Mutations in a minibinder against a lupin X8 domain

The target was the X8 domain-containing protein from Lupinus angustifolius.

Target sequence: MGSCNSSSWCIAKYLANDTELKNNILYVCDFLDDCKLIQPGGSCFIPDTLINHASVVMNEYYAKKGRNTWNCYFSGSGLITQSDPSYGSCKYA

Starting binder sequence: MEEEIFKLAQKVLRELEKQGKEELLDEAEAAFFKIQQKIQTGEASTKDAKKFLKKFKKILKKLKQ

Folding the sequences together gives this model.
């Protein structure tokens, strides 16, 4: 039996700039102490773009912190969605 | 076709933000994010692209009324 209808994910906003995306990656990867998903050979490495990598790790952080709205803020660069952003081999937490 | 997707998405998202359509903006951003990933991984079909374009053209038309 799956979870209730309140499942949600955190991804980077379309308009987030490269500096914001890079900072989000650095912050979350330091906090998690493990970002192998977005490194070469990881299931979420491809496509090799900042917005993809940032979105994956931002959602890891969001899920680990309890999926509260403030856990997806990231200085205004985060977007909470009810649509599963997973693709191919990359499954969002 | 990919260029058309990006141009249309940019126009629609900017207009949604300008008009303060937060709920629809969130939905549109998520849809754009997913089609971008499909294109970049080679998983996007012609049907996926056409469906996206049709949806976003309809949204843009509503926003310009």
């Amino acid at each position: 039996m799956g979870s209730c209808n309140s499942s949600s994910w955190c991804i980077a906003k379309y308009l987030a700039n490269d500096t914001e995306l890079k900072n989000n990656i650095l912050y979350v990867c330091d906090f998690l102490d493990d970002c192998k998903l977005i490194q070469p050979g990881g299931s979420c490495f491809i496509p090799d773009t900042l917005i993809n990598h940032a979105s994956v790790v931002m959602n890891e952080y969001y899920a680990k912190k309890g999926r509260n709205t403030w856990n997806c803020y990231f200085s205004g660069s985060g977007l909470i969605t009810q649509s599963d952003p997973s693709y191919g081999s990359c499954k969002y937490a | 076709m990919e260029e058309e997707i990006f141009k249309l998405a940019q126009k629609v998202l900017r207009e949604l933000e300008k008009q303060g359509k937060e709920e629809l903006l969130d939905e549109a951003e998520a849809a754009f994010f997913k089609i971008q990933q499909k294109i970049q991984t080679g998983e996007a079909s012609t049907k996926d692209a056409k469906k996206f374009l049709k949806k976003f053209k309809k949204i843009l038309k509503k926003l310009k009324q």

All structures and binding effects are predictions, not measurements, and may be mistaken.

The first mutant, Q10→N + E29→Q, altered binder helices 1 and 2. The starting design had no reliable pose, so the original contacts were unknown. The ranking was essentially unchanged, and the parent sequence was kept. Binder N10 lay against target Y14, while Q29 hydrogen-bonded to the Y14 backbone and touched target L79, without evident benefit.

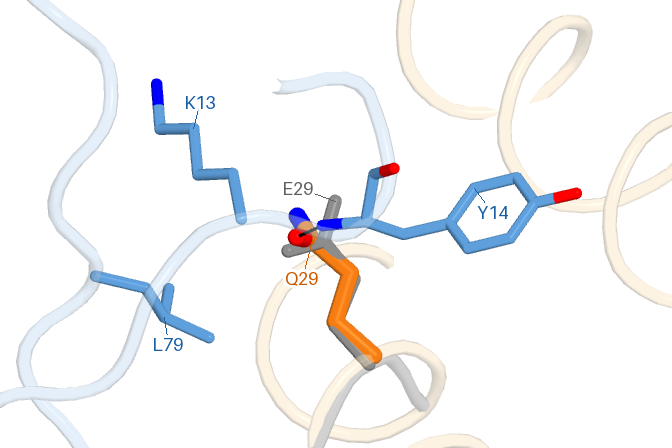
E29→Q near target K13, Y14 and L79, with the old side chain gray, the new one orange and target residues blue. The close-ups each come from a single predicted structure, whose polar contacts are dashed; only those that persist from model to model count as bonds in the text.

E29→W + F33→Y + Q37→Y replaced helix 2 residues whose contacts were likewise unknown. This mutant ranked lower, and its pose was too uncertain to suggest why.

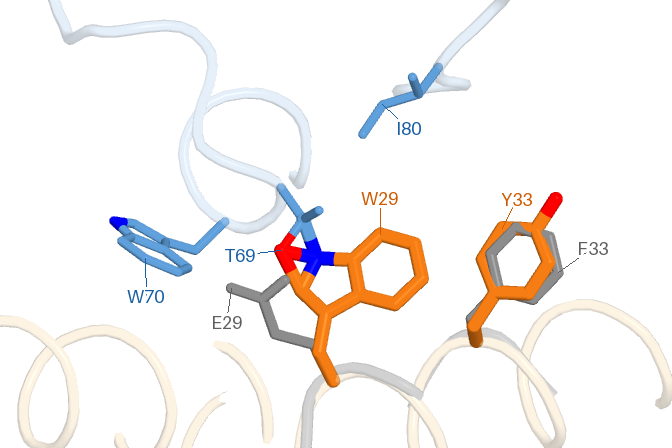
F33→Y and E29→W near target T69, W70 and I80, with the old binder laid onto the new pose.

Next, E29→Q + Q36→M + D48→E changed helices 2 and 3 of the same unplaced binder. It was predicted to stabilize the complex greatly and became the parent sequence. Binder Q29 packed against target K13 and hydrogen-bonded to the backbone of target Y14, M36 lay against Y14, and E48 made no lasting contact. Methionine plausibly suited the aromatic ring, but no mutation was isolated, and Q29 had appeared earlier without a gain.

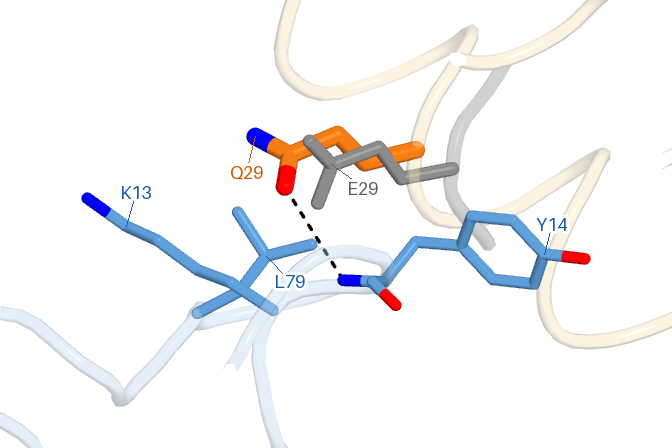
E29→Q with target K13, Y14 and L79.

In K34→I + T46→E, the lysine had hydrogen-bonded to the backbone of target S86, and the threonine had no persistent contact. The mutant ranked about level and was not kept. Binder I34 only grazed target S83, D84 and P85, and E46 stayed free. The lost bond was apparently dispensable, or was offset by binder Q37 reaching target N52.

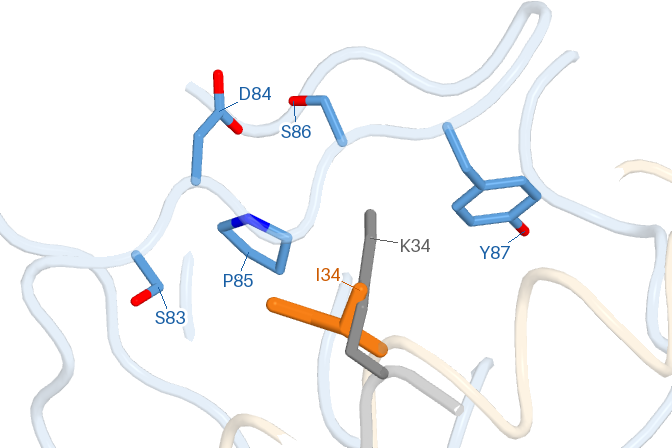
K34→I beside target S83 through Y87.

A30→I + F33→L changed an alanine that brushed target I11, L79 and T81 and a phenylalanine that packed against target I11, I51 and S55. Predicted stability fell. Binder I30 reached T81, but L33 lost S55, and M36 left target Y14. Leucine may have filled the largely hydrophobic site less well than the ring.

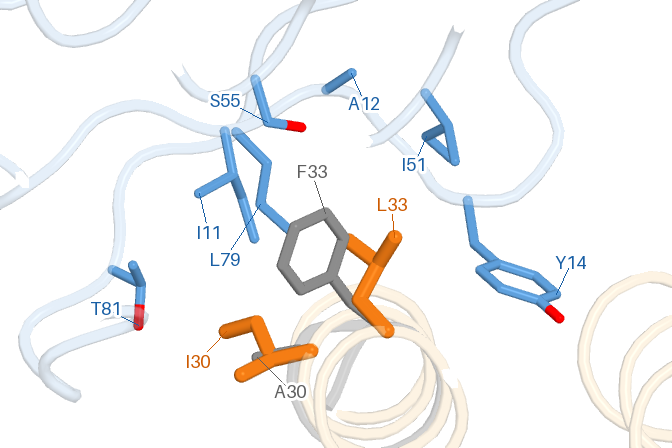
F33→L and A30→I with target I11, I51, S55, L79 and T81.

D26→V + Q29→S + Q40→L replaced residues contacting target L79, target K13 and Y14, and target P47, respectively. The mutant ranked far lower. Binder L40 retained P47, but V26 and S29 made only glancing contacts, and F6 and A9 lost Y14. Serine was probably too short to reproduce the glutamine's backbone hydrogen bond.

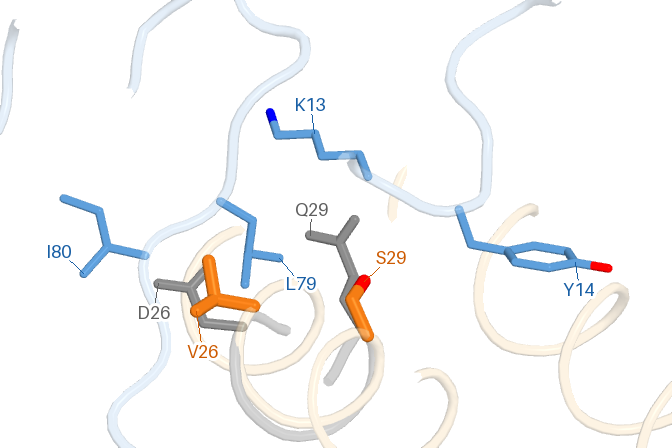
Q29→S and D26→V with target K13, Y14, L79 and I80.

In D26→T + F32→L + F33→Y, the original residues had rested on target L79, Y14 and the I11/I51/S55 site, respectively. Strong destabilization was predicted, and no dependable pose remained. A smaller side chain beside Y14 or a hydroxyl in the hydrophobic site could have been responsible.

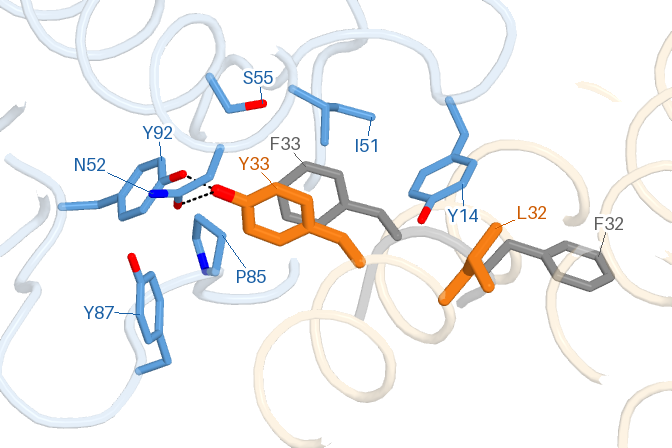
F33→Y and F32→L with target residues including Y14, I51 and S55.

D26→L + F32→Q + M36→K altered the contact with target L79 and the phenylalanine and methionine lying against target Y14. It ranked far below the parent sequence and could not be placed reliably. Polar and charged replacements probably gave the tyrosine ring a poorer packing surface.

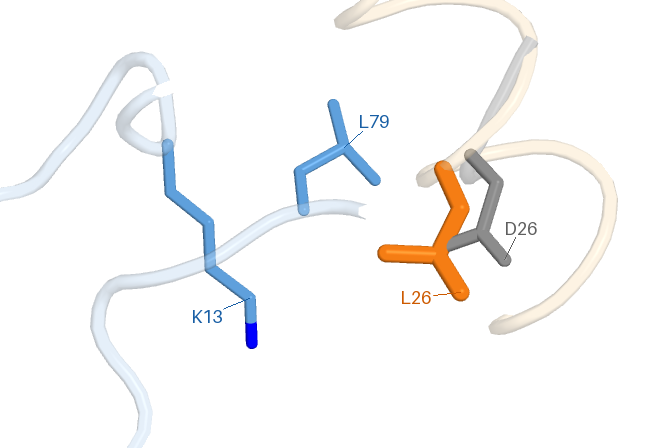
D26→L with target K13 and L79.

F33→M + E43→L changed the ring at target I11, I51 and S55 and a loop glutamate that skimmed target Y87 and G88. The complex was predicted to be much less stable, with an uncertain pose. Flexible methionine may have substituted poorly for a flat ring, although the loop mutation could also have contributed.

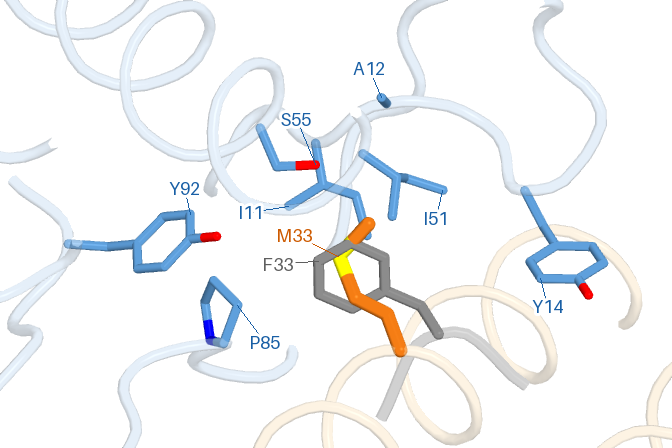
F33→M with target residues including I11, I51 and S55.

F32→L + Q40→S shortened side chains that touched target Y14 and P47, respectively. The ranking dropped sharply. Both replacements kept their partners, but binder A9 lost Y14, and F6 and Q10 lost target L15. The smaller residue at position 32 may have changed how helix 1 was seated.

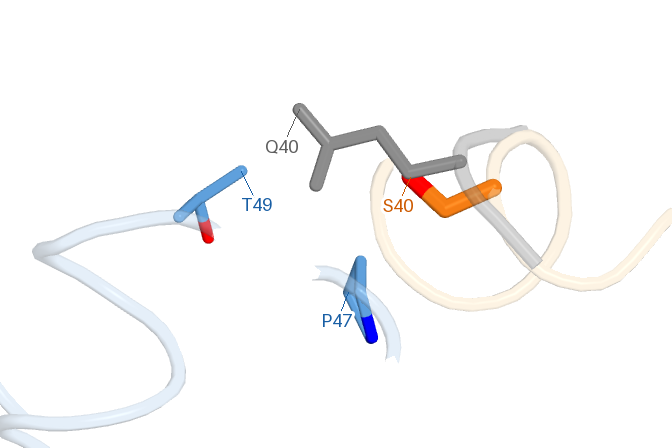
Q40→S with target P47 and T49.

With F33→A + M36→Q, the residues facing target I11/I51/S55 and Y14 were changed together. This was predicted to destabilize the complex severely, leaving no trustworthy pose. Reduced hydrophobic packing at both sites was a likely cause.

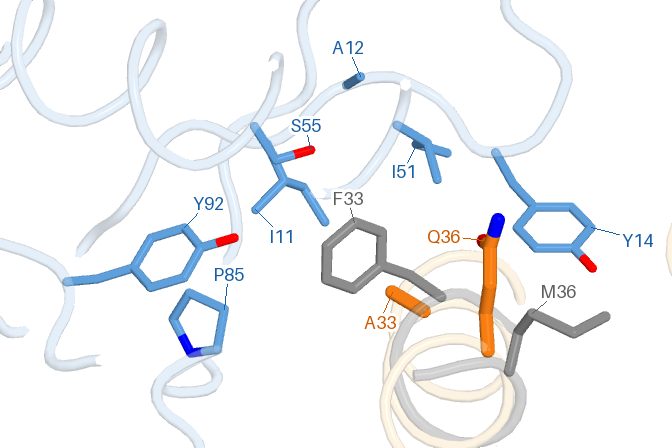
F33→A and M36→Q near target I11, Y14, I51 and S55, with the mutant laid onto the earlier design's pose.

D26→P + A30→R replaced the aspartate on target L79 and the alanine near target I11, L79 and T81. This mutant ranked much lower and lacked a well-defined pose. Proline may have disturbed helix 2, and arginine may have been too large and charged for this surface.

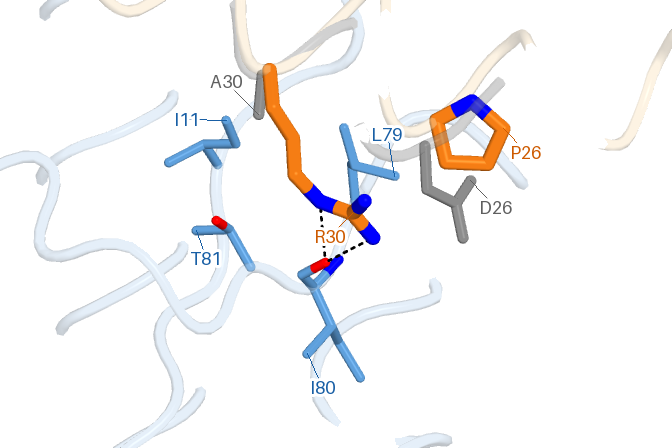
A30→R and D26→P with target I11, L79, I80 and T81.

A30→I + Q37→T + T41→S again changed that alanine. Binder Q37 had hydrogen-bonded to the backbone of target P85 and touched target Y87, while T41 had touched target P47 and Y87. The mutant ranked higher and became the parent sequence. I30 packed against target L79 and T81, T37 and S41 both retained Y87, and binder K34 switched its hydrogen bond from target S86 to S83. Isoleucine may have filled space left by alanine, which would implicate F33→L in the earlier decline, although the accompanying mutations differed.

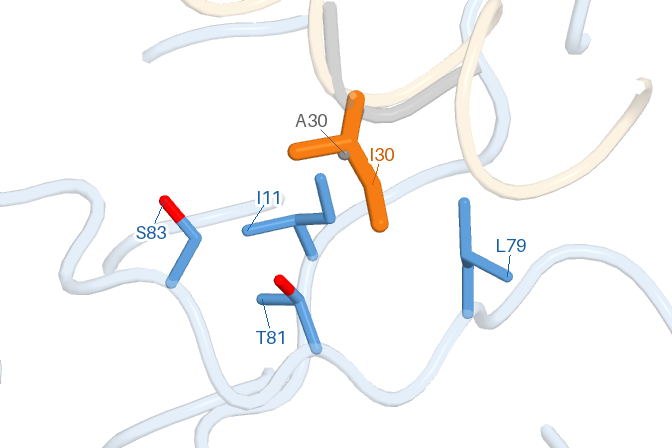
A30→I with target I11, L79, T81 and S83.

In Q29→M + I30→L + Q40→F, Q29 had contacted target K13, Y14 and L79, I30 target L79 and T81, and Q40 target P47. Predicted stability fell steeply, and the pose became unreliable. Methionine could not supply the hydrogen bond to the Y14 backbone, which was one possible cause.

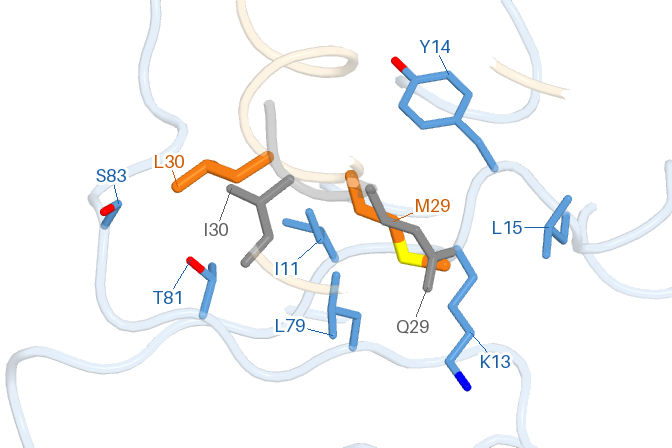
Q29→M and I30→L with target residues including K13, Y14, L79 and T81.

E23→Q + D26→N neutralized a glutamate without lasting contacts and the aspartate on target L79. The ranking scarcely moved, so the parent sequence stayed. Binder Q23 remained free and N26 kept L79, suggesting that neither negative charge was needed.

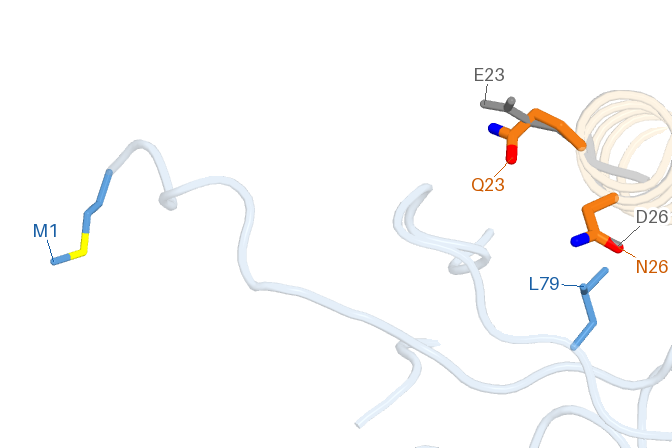
D26→N and E23→Q with target M1 and L79.

I30→Y + M36→F + Q40→I changed the residues on target L79/T81, Y14 and P47, respectively. A large destabilization was predicted, with no settled pose. The added rings may have crowded sites that accommodated aliphatic side chains.

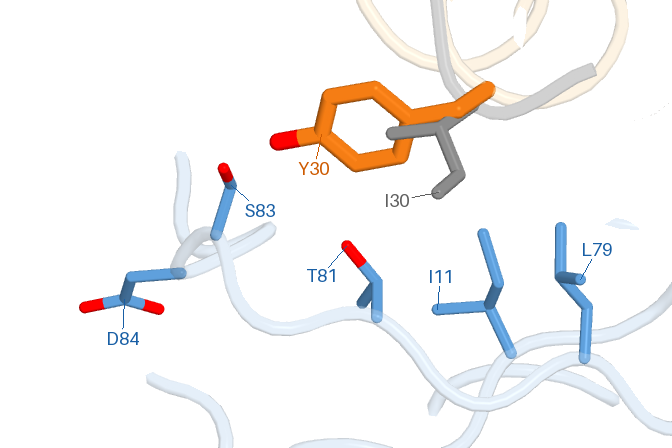
I30→Y with target I11, L79, T81, S83 and D84.

In Q10→E + M36→I + E43→Q, Q10 had grazed target L15, M36 had packed against target Y14, and E43 had hydrogen-bonded to the backbone of target G88. The mutant ranked lower. Binder I36 and Q43 kept those contacts and E10 hydrogen-bonded to Y14, but F6, A9 and Q29 stopped packing against that tyrosine. New hydrogen bonding apparently did not compensate for the lost packing.

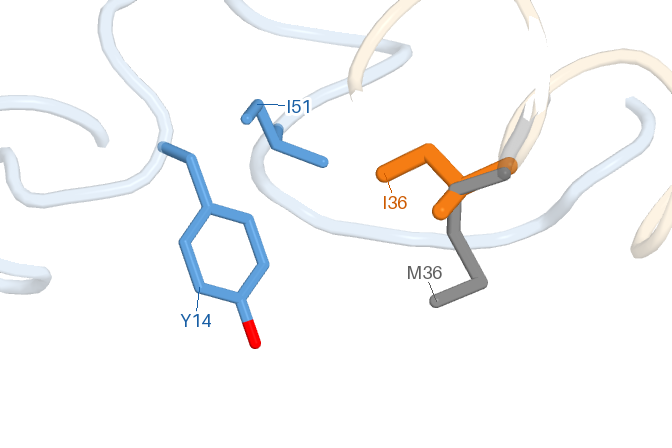
M36→I with target Y14 and I51.

L13→I + E23→K replaced a helix 1 leucine on target Y14 and L15 and the non-contacting glutamate in helix 2. It was predicted to stabilize the complex and was carried forward. Binder I13 kept the same partners, K23 made no persistent contact, and Q10 regained packing against L15. These small differences did not clearly explain the gain, which could have reflected side-chain shape or overall charge.

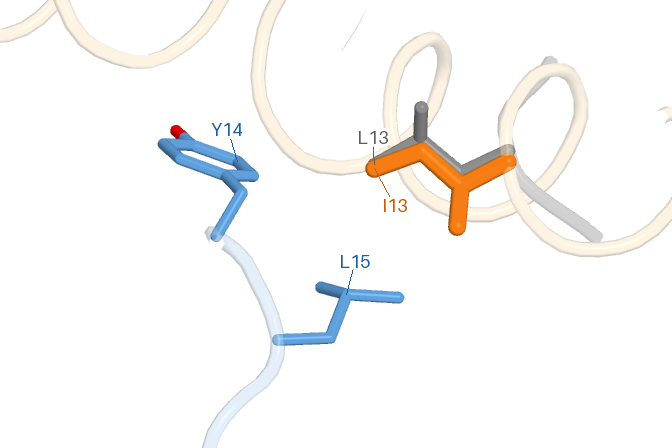
L13→I with target Y14 and L15.

This mutant was the best overall, ranking far above the start with a confidently predicted interface. It carried L13→I + E23→K + E29→Q + A30→I + Q36→M + Q37→T + T41→S + D48→E.

Final binder sequence: MEEEIFKLAQKVIRELEKQGKEKLLDEAQIAFFKIMTKIQSGEASTKEAKKFLKKFKKILKKLKQ

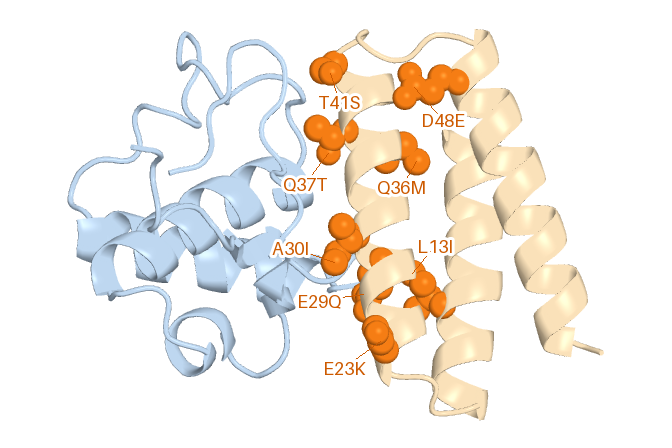
The final complex, with the target pale blue, the binder pale orange and side chains that differ from the start as orange spheres.

The predictions favored enclosing target Y14 and neighboring L15 with nonpolar side chains, supplied by binder F6, A9, I13, F32 and M36, alongside a glutamine at position 29 that reached the Y14 backbone. They also favored phenylalanine at 33 against target I11, I51 and S55, isoleucine at 30 against target L79 and T81, and aspartate or asparagine at 26. At the other end of the interface, binder Q40 met target P47, the small polar T37 and S41 met target Y87, and K34 and E43 provided hydrogen bonds, although K34 appeared replaceable.

Because mutations were always combined, individual preferences remained inferences. The predictions argued against replacing binder Q29, F32, F33, M36 or Q40, placing arginine or tyrosine at 30, and trading the packing around target Y14 for additional hydrogen bonds.